# Side-chain changes in a minibinder against an Arcobacter CZB domain-containing protein

The target is a CZB domain-containing protein from an unclassified Arcobacter, possibly a single domain of it, with the sequence: MFTLNKLKLDHINFKDTNYKELDSKTIWQVKSEKECNLGKWIIEQETNNQKFTKTENWKHLKEVHFNVHNGVQNIINYNANGEVSQMLSTSLNIDKAISEVFWTIQKTKRENS

The starting design is a 63-residue minibinder: MSEEDDDEELEEEAREEIKRALKKIEEIVKSLAKSGNTDKAKYYLYLLMKNFDYYMKEIIKKL

Here is the predicted structure of the unmutated complex.
């Protein structure tokens, strides 16, 4: 429970950290989905052959987790190029993906209990 | 009612609350896109971020 709650919050913090630098109007590379704590945890569970890693819920978790990292990179790129309309739609998609990361983790907990 | 049943009810309520918050954000984004009002788009992006992050953090505390 406690560790999972920390993993759920990490991507809110990941978004906030990168959004604070948008005023620079520069392009930088965000951490990949494999380099964050959730990504490391995912790799660990798959390496351990956990039963819950073989579900459609797990497949969805990996997809939406990647979408958070890719979305934040896209916002950085759009902001540097002045593509404000695309920044707005991308921000919505990031928040939807963050919500889905949270819910797929909650479902993983229920399926593993 | 068991603790597991109470947790499922709390999660369903939280899911609906997050869905409503995302729907409100979607409506604002669509309105800004239609109006072509990009002059304050960064300001609205920041406000939407703060509101959603607050909702998520408060909901996660309850679960």
């Amino acid at each position: 429970m406690f560790t999972l709650n920390k993993l759920k919050l990490d991507h809110i913090n990941f978004k906030d950290t990168n959004y604070k630098e948008l005023d620079s109007k520069t392009i930088w590379q965000v951490k990949s989905e494999k380099e964050c704590n959730l990504g490391k945890w995912i790799i660990e569970q798959e390496t351990n052959n956990q039963k819950f890693t073989k579900t459609e819920n797990w497949k969805h978790l990996k997809e939406v987790h990647f979408n958070v990292h890719n979305g934040v990179q896209n916002i950085i790129n759009y902001n540097a190029n002045g593509e404000v309309s695309q920044m707005l739609s991308t921000s919505l998609n990031i928040d939807k993906a963050i919500s889905e990361v949270f819910w797929t983790i909650q479902k993983t907990k229920r399926e593993n209990s | 009612m068991s603790e597991e049943d109470d947790d499922e009810e709390l999660e369903e309520e939280a899911r609906e609350e997050i869905k409503r918050a995302l729907k409100k954000i979607e409506e604002i984004v669509k309105s800004l896109a239609k109006s072509g009002n990009t002059d304050k788009a960064k300001y609205y992006l920041y406000l939407l971020m703060k509101n959603f992050d607050y909702y998520m953090k408060e909901i996660i505390k309850k679960l």

The binder lays two helices against a largely helical site. Its first helix runs past target R110, Q106, W103, K96, L92 and L88. Its second returns from target V84 past Y19, K15 and I12 to F102.

All structures and binding outcomes here come from computed models of the interface, not from measurement. Each mutant is compared with the template, the best design up to that point.

## Contacts along the two helices

With the binder change I18T, predicted affinity falls. Binder I18 packs against target W103, whereas threonine only grazes W103 and S99. A smaller, more polar side chain probably covers the indole ring less well. The starting design remains the template.

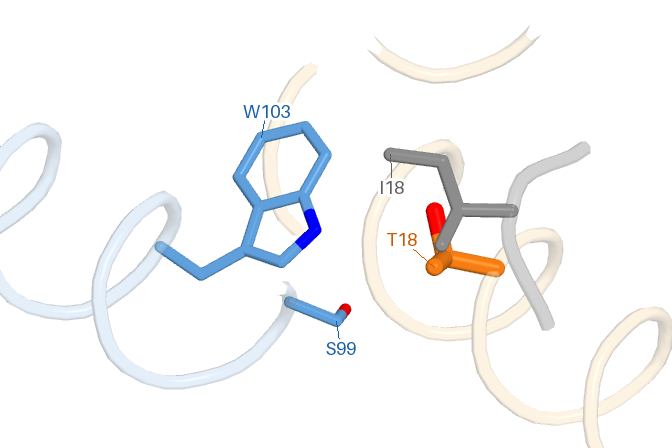
Binder change I18T beside target S99 and W103, with the old side chain in gray, the new one in orange and target residues in blue. Dashes in these pictures mark polar contacts in a single prediction; the text goes by what most predictions agree on, which may be fewer bonds.

Combining E26Q and L45K makes predicted binding much weaker. In the template, binder E26 rests on target L92 and binder L45 on target S91. The mutant cannot be placed reliably, so its contacts are unknown. Burying a lysine charge in place of leucine could be costly, but the effects of the two changes cannot be separated, and neither is kept.

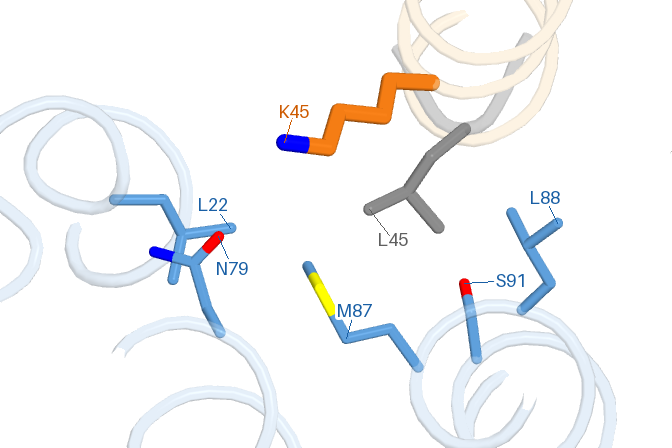
Binder change L45K, with target L22, N79, M87, L88 and S91.

The pair F52G and L63V is predicted to be harmful. Binder F52 packs against target D95 and I98, and the terminal L63 against target F102 and W103. Again the model gives no trustworthy arrangement. Both changes remove nonpolar surface, and glycine also tends to destabilize helices, so either could contribute. The template stands.

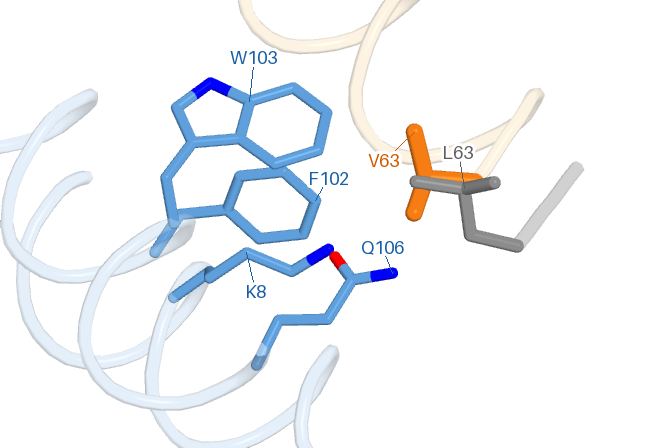
Binder change L63V, with target K8, F102, W103 and Q106.

When A14K and L32F are made together, the modelled interaction gets weaker. Binder A14 touches target W103 and binder L32 touches target L88, but neither larger replacement holds a lasting contact. Binder K30 and K42 gain packing on target L88 and V84, while binder E11 loses its hydrogen bond to target Q106 and binder L22 leaves target D95 and K96. These gains apparently fail to offset the losses, and both changes are dropped.

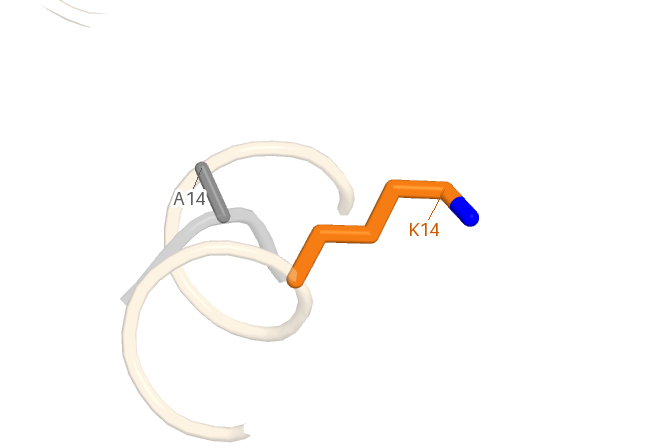
Binder change A14K, with the old binder laid onto the new pose and no target residue near enough to draw.

## The surface around target K15 and D95

D53L causes a large fall in predicted affinity. Binder D53 packs on target I12 and forms a salt bridge with target K15, although it also lies near the like charges of target D16 and D95. Leucine would remove that repulsion along with the salt bridge. With no reliable model of the mutant complex, the reason is uncertain, but this position may need a polar or acidic group near K15. Aspartate stays.

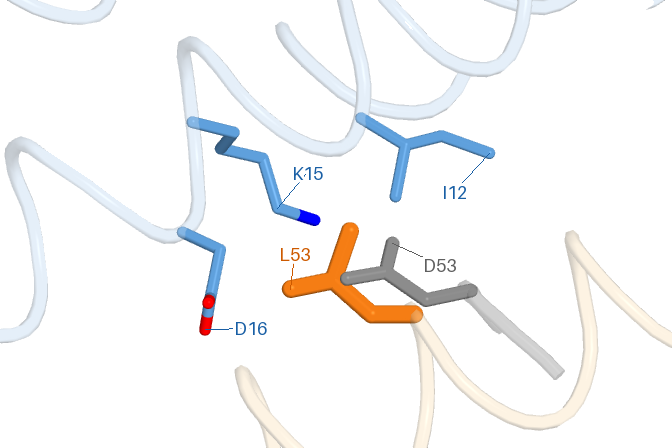
Binder change D53L, with target I12, K15 and D16.

F52R is computed to be unfavorable. The arginine forms a salt bridge with target D95 and packs on D95 and L92, but gives up the phenylalanine's contact with target I98. The binder shifts, losing the bonds from its E11 to target Q106 and R110 and the packing of its R15 on target W103. As with the earlier glycine mutant, the result suggests that a large nonpolar ring suits position 52, and F52 is retained.

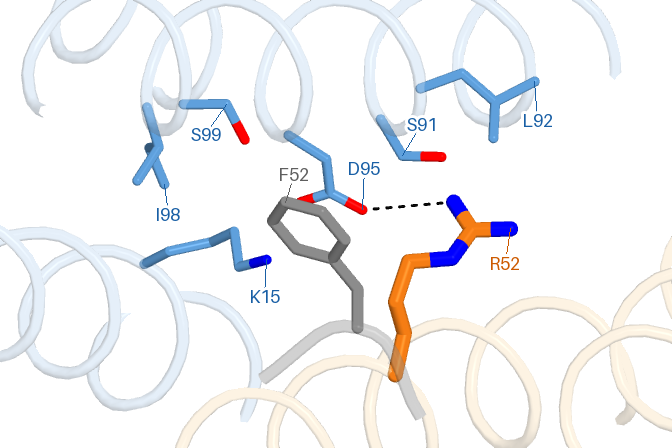
Binder change F52R, with target K15, S91, L92, D95, I98 and S99.

With L22Y, predicted binding is much stronger. The binder's leucine packs on target D95 and K96. Tyrosine instead lies against target L88, S91, L92 and D95, and hydrogen-bonds to D95 and to both the side chain and backbone of S91. It probably suits this mixed patch because its ring covers the leucines while its hydroxyl satisfies the polar groups.

The contacts of the first helix also rearrange. Binder E3 and D7 take over target R110 and Q106 from binder E11, and binder R15 leaves target W103. This mutant becomes the template.

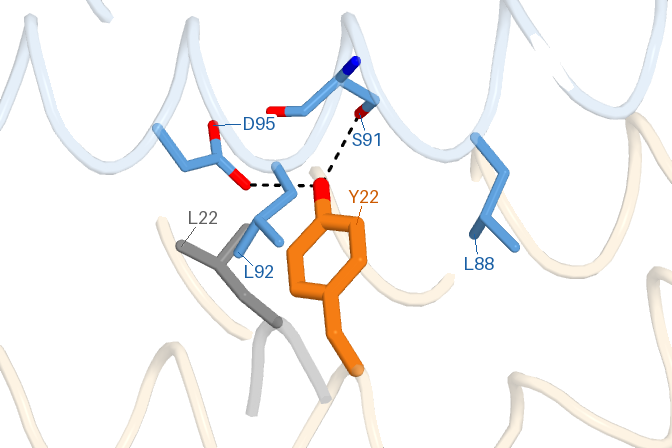
Binder change L22Y, with the old binder laid onto the new pose, beside target L88, S91, L92 and D95.

## The second helix from target V84 to D16

Predicted affinity rises with A41I. In the template, binder A41 only brushes target V84, whereas isoleucine packs against it, plausibly filling a small nonpolar gap. Binder I25 also gains contact with target L88, and binder D53 moves away from the like charge of target D16, although binder D39 now approaches target D23. The change is carried forward alongside L22Y.

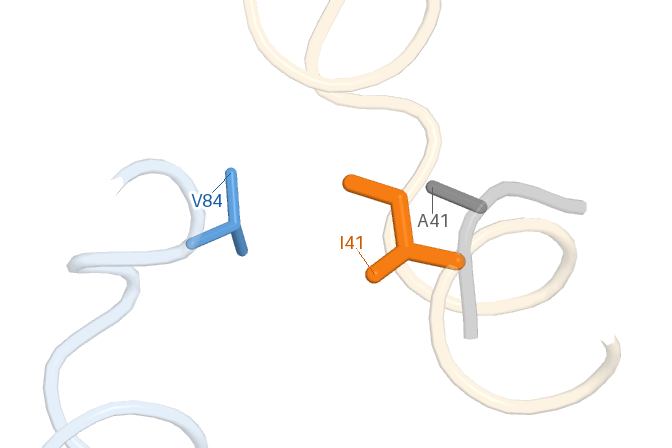
Binder change A41I, with target V84.

The mutant carrying Y44A and L45F has weaker predicted binding. Binder Y44 has no stable contact with the target, while the alanine touches target L88. Binder L45 packs on target M87 and L88, and phenylalanine extends this to target Y19, L22, I75 and S91. However, the binder moves, and its E3 and D7 lose their hold on target R110 and Q106 as its E11 resumes those contacts. Broader local packing seems to come at the expense of the overall fit, and the template is unchanged.

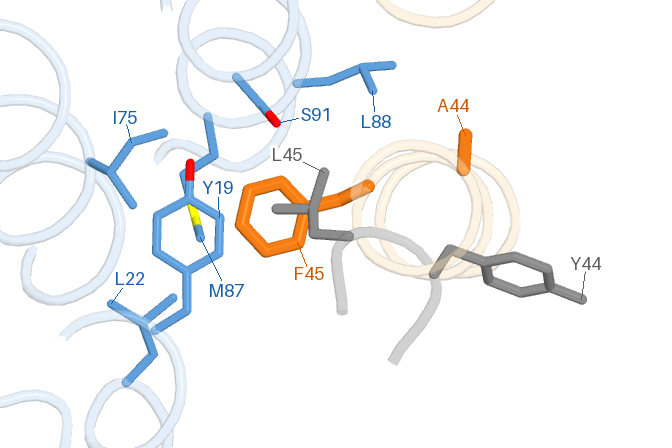
Binder changes L45F and Y44A, with target Y19, L22, I75, M87, L88 and S91.

K42R together with M49H is predicted to be helpful. Like the lysine, binder R42 packs on target L22 and forms a salt bridge with target D23, despite the nearby positive charge of target K25. It adds packing on D23 and trades a hydrogen bond to the backbone of target L22 for one to target N79. Binder H49 keeps the methionine's packing on target K15 and D16, reaches I12 and hydrogen-bonds to D16. Both new side chains offer hydrogen-bond donors to a polar surface, so either or both may account for the gain. Both enter the template.

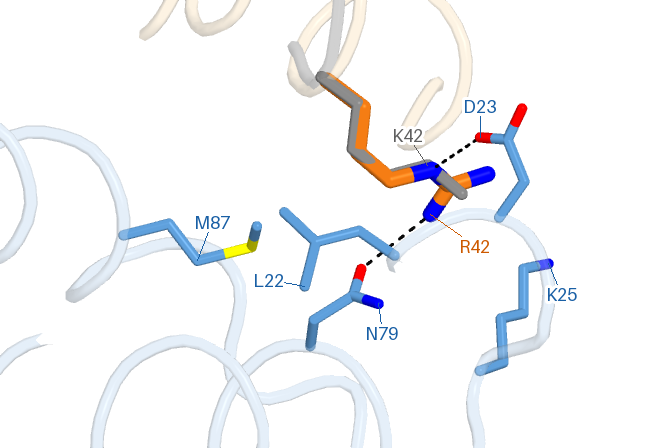
Binder change K42R, with target L22, D23, K25, N79 and M87.

## The patches around target L88 and F102

The combination of I25H and I60Y leaves predicted affinity about the same. Histidine loses the packing of binder I25 on target L88. Tyrosine keeps the contacts of binder I60 with target N5, L9 and F102, and adds packing on K8 and a hydrogen bond to N5. A loss and a gain may cancel, or both may matter little. Neither change is adopted.

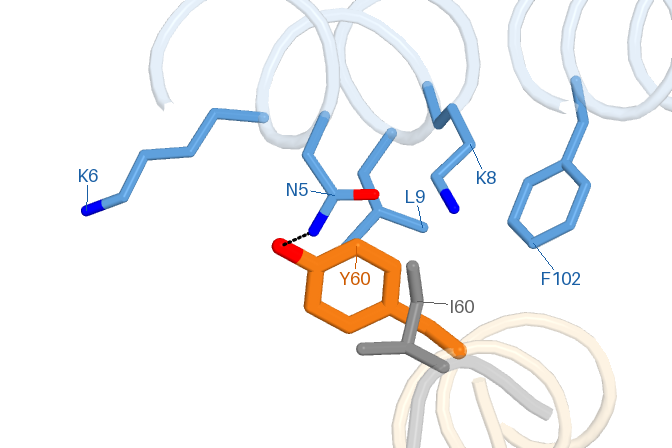
Binder change I60Y, with target N5, K6, K8, L9 and F102.

When L45F is paired with I60Y, the modelled interaction gets much weaker. Binder F45 again reaches beyond target M87 and L88 toward Y19, L22 and I75, and the binder again shifts, losing its E3 and D7 contacts with target R110 and Q106. Binder Y60 now leaves target N5, packs on L9, I12 and F102, and makes a backbone hydrogen bond with K8. The displacement recurs with phenylalanine at 45, which makes that residue a likely contributor. The pair is discarded.

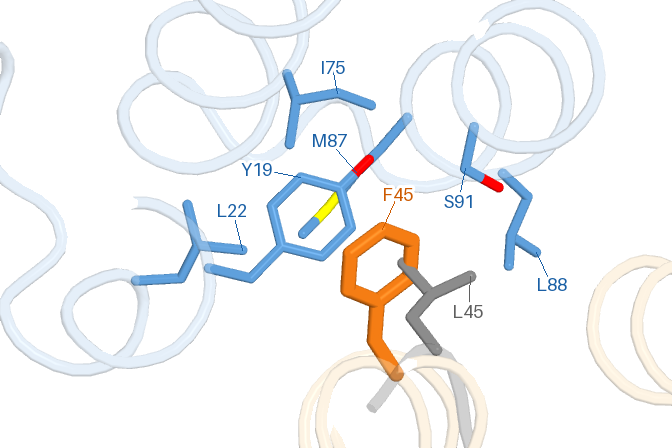
Binder change L45F in the mutant with I60Y, beside target Y19, L22, I75, M87, L88 and S91.

L45F with L48N is computed to be strongly unfavorable. Binder L48 makes only marginal contact with target L88, and asparagine instead hydrogen-bonds to target D95. Binder F45 makes the same extended contacts as before, and binder E11 again replaces E3 and D7 at target R110 and Q106. The new hydrogen bond evidently does not compensate, and the template is retained.

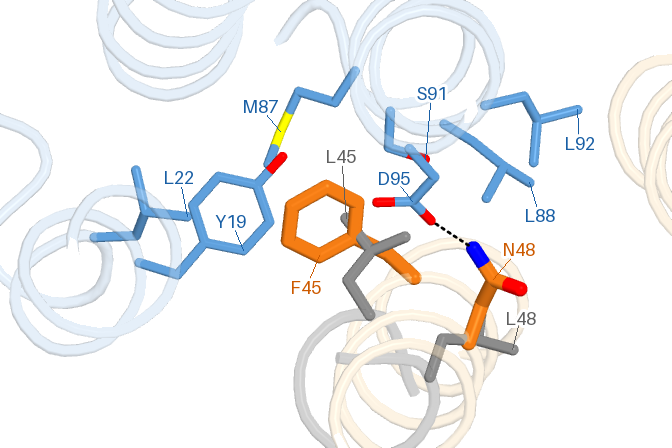
Binder changes L45F and L48N, with target Y19, L22, M87, L88, S91, L92 and D95.

For L32A combined with L45F, predicted affinity falls sharply. Binder L32 has no persistent target contact in this template, and alanine just skims target L88. Binder F45 occupies its usual patch but no longer packs on L88, and the first helix exchanges its contacts as before. These differences do not clearly explain the size of the fall. Neither change is kept.

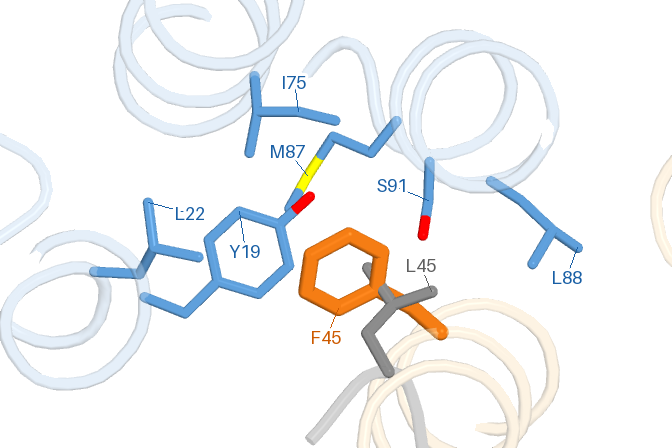
Binder change L45F in the mutant with L32A, beside target Y19, L22, I75, M87, L88 and S91.

L45F alone weakens predicted binding, though less than in the three preceding mutants. The ring adds target Y19, L22, I75 and S91 to the leucine's contacts with M87 and L88. By itself it is enough to shift the binder and break the E3 and D7 contacts with target R110 and Q106. Phenylalanine therefore appears too bulky for the template's binding geometry, and I60Y, L48N and L32A each seem to add a penalty in its presence. Leucine stays.

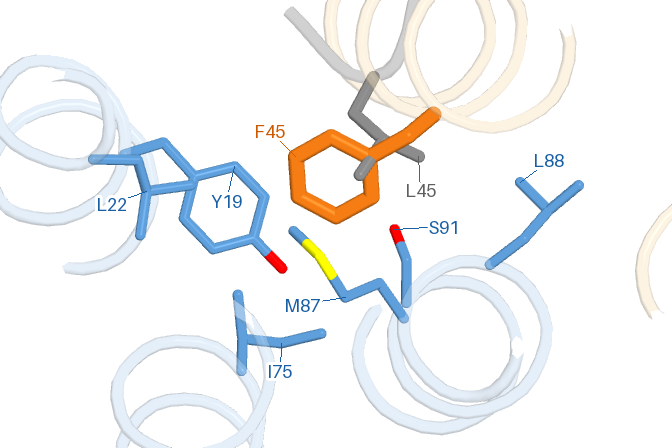
Binder change L45F alone, with target Y19, L22, I75, M87, L88 and S91.

## The first helix near target E100 and R110

E3D with E11R is predicted to be harmless, with no clear gain. Binder D3 preserves the glutamate's packing and salt bridge with target R110. Binder R11 still packs on target W103 and replaces a like-charge approach to target E100 with a salt bridge. The better charge match brings no evident benefit, perhaps because solvent screens these charges. The template is kept.

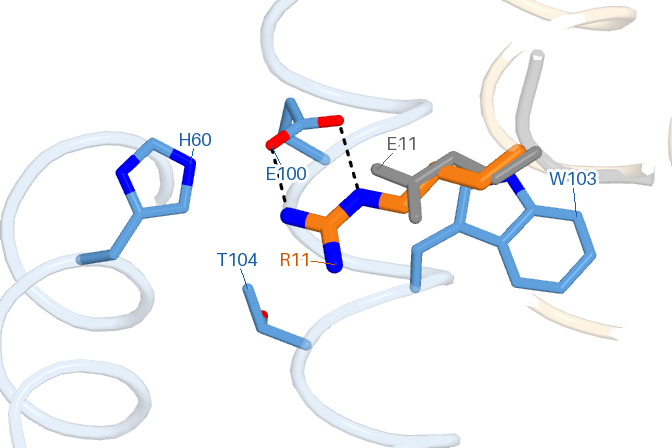
Binder change E11R, with target H60, E100, W103 and T104.

## What the target favors in a binder

The best design carries L22Y, A41I, K42R and M49H. Its complex is modelled with confidence, and its predicted binding is much stronger than that of the starting design.

Its sequence is: MSEEDDDEELEEEAREEIKRAYKKIEEIVKSLAKSGNTDKIRYYLYLLHKNFDYYMKEIIKKL

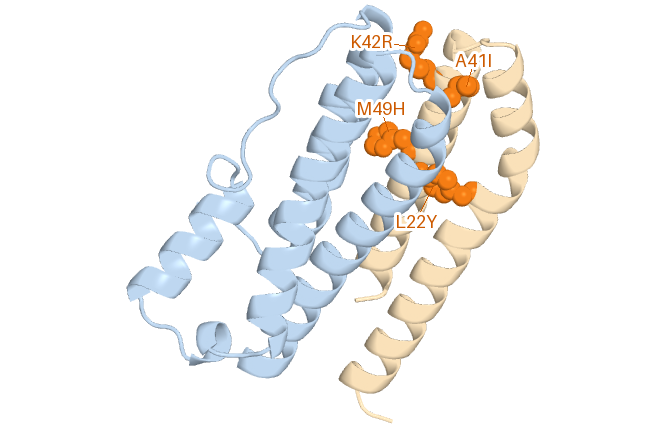
The final complex, with the target in pale blue, the binder in pale orange and the side chains that differ from the start as orange spheres.

The predictions most clearly favor tyrosine at binder position 22, where a ring can cover target L88 and L92 while a hydroxyl bonds to S91 and D95. They also favor nonpolar side chains of suitable size: isoleucine at 41 against target V84, leucine at 45 against M87 and L88, phenylalanine at 52 against I98, and isoleucine rather than threonine at 18.

On the polar stretch, the models prefer binder R42 and H49, tested only as a pair, facing target D23, N79 and D16, and aspartate over leucine at binder position 53. In the final complex, binder M56, I59, I60 and L63 cover target F102, and the acidic binder E3 and D7 engage target R110, although none of these was changed on its own.

The predictions argue against phenylalanine at binder position 45, arginine at 52, and swapping the side chains at 18 or 53 for ones of opposite polarity. Extra contacts or a new salt bridge are not expected to help when making them displaces the rest of the binder.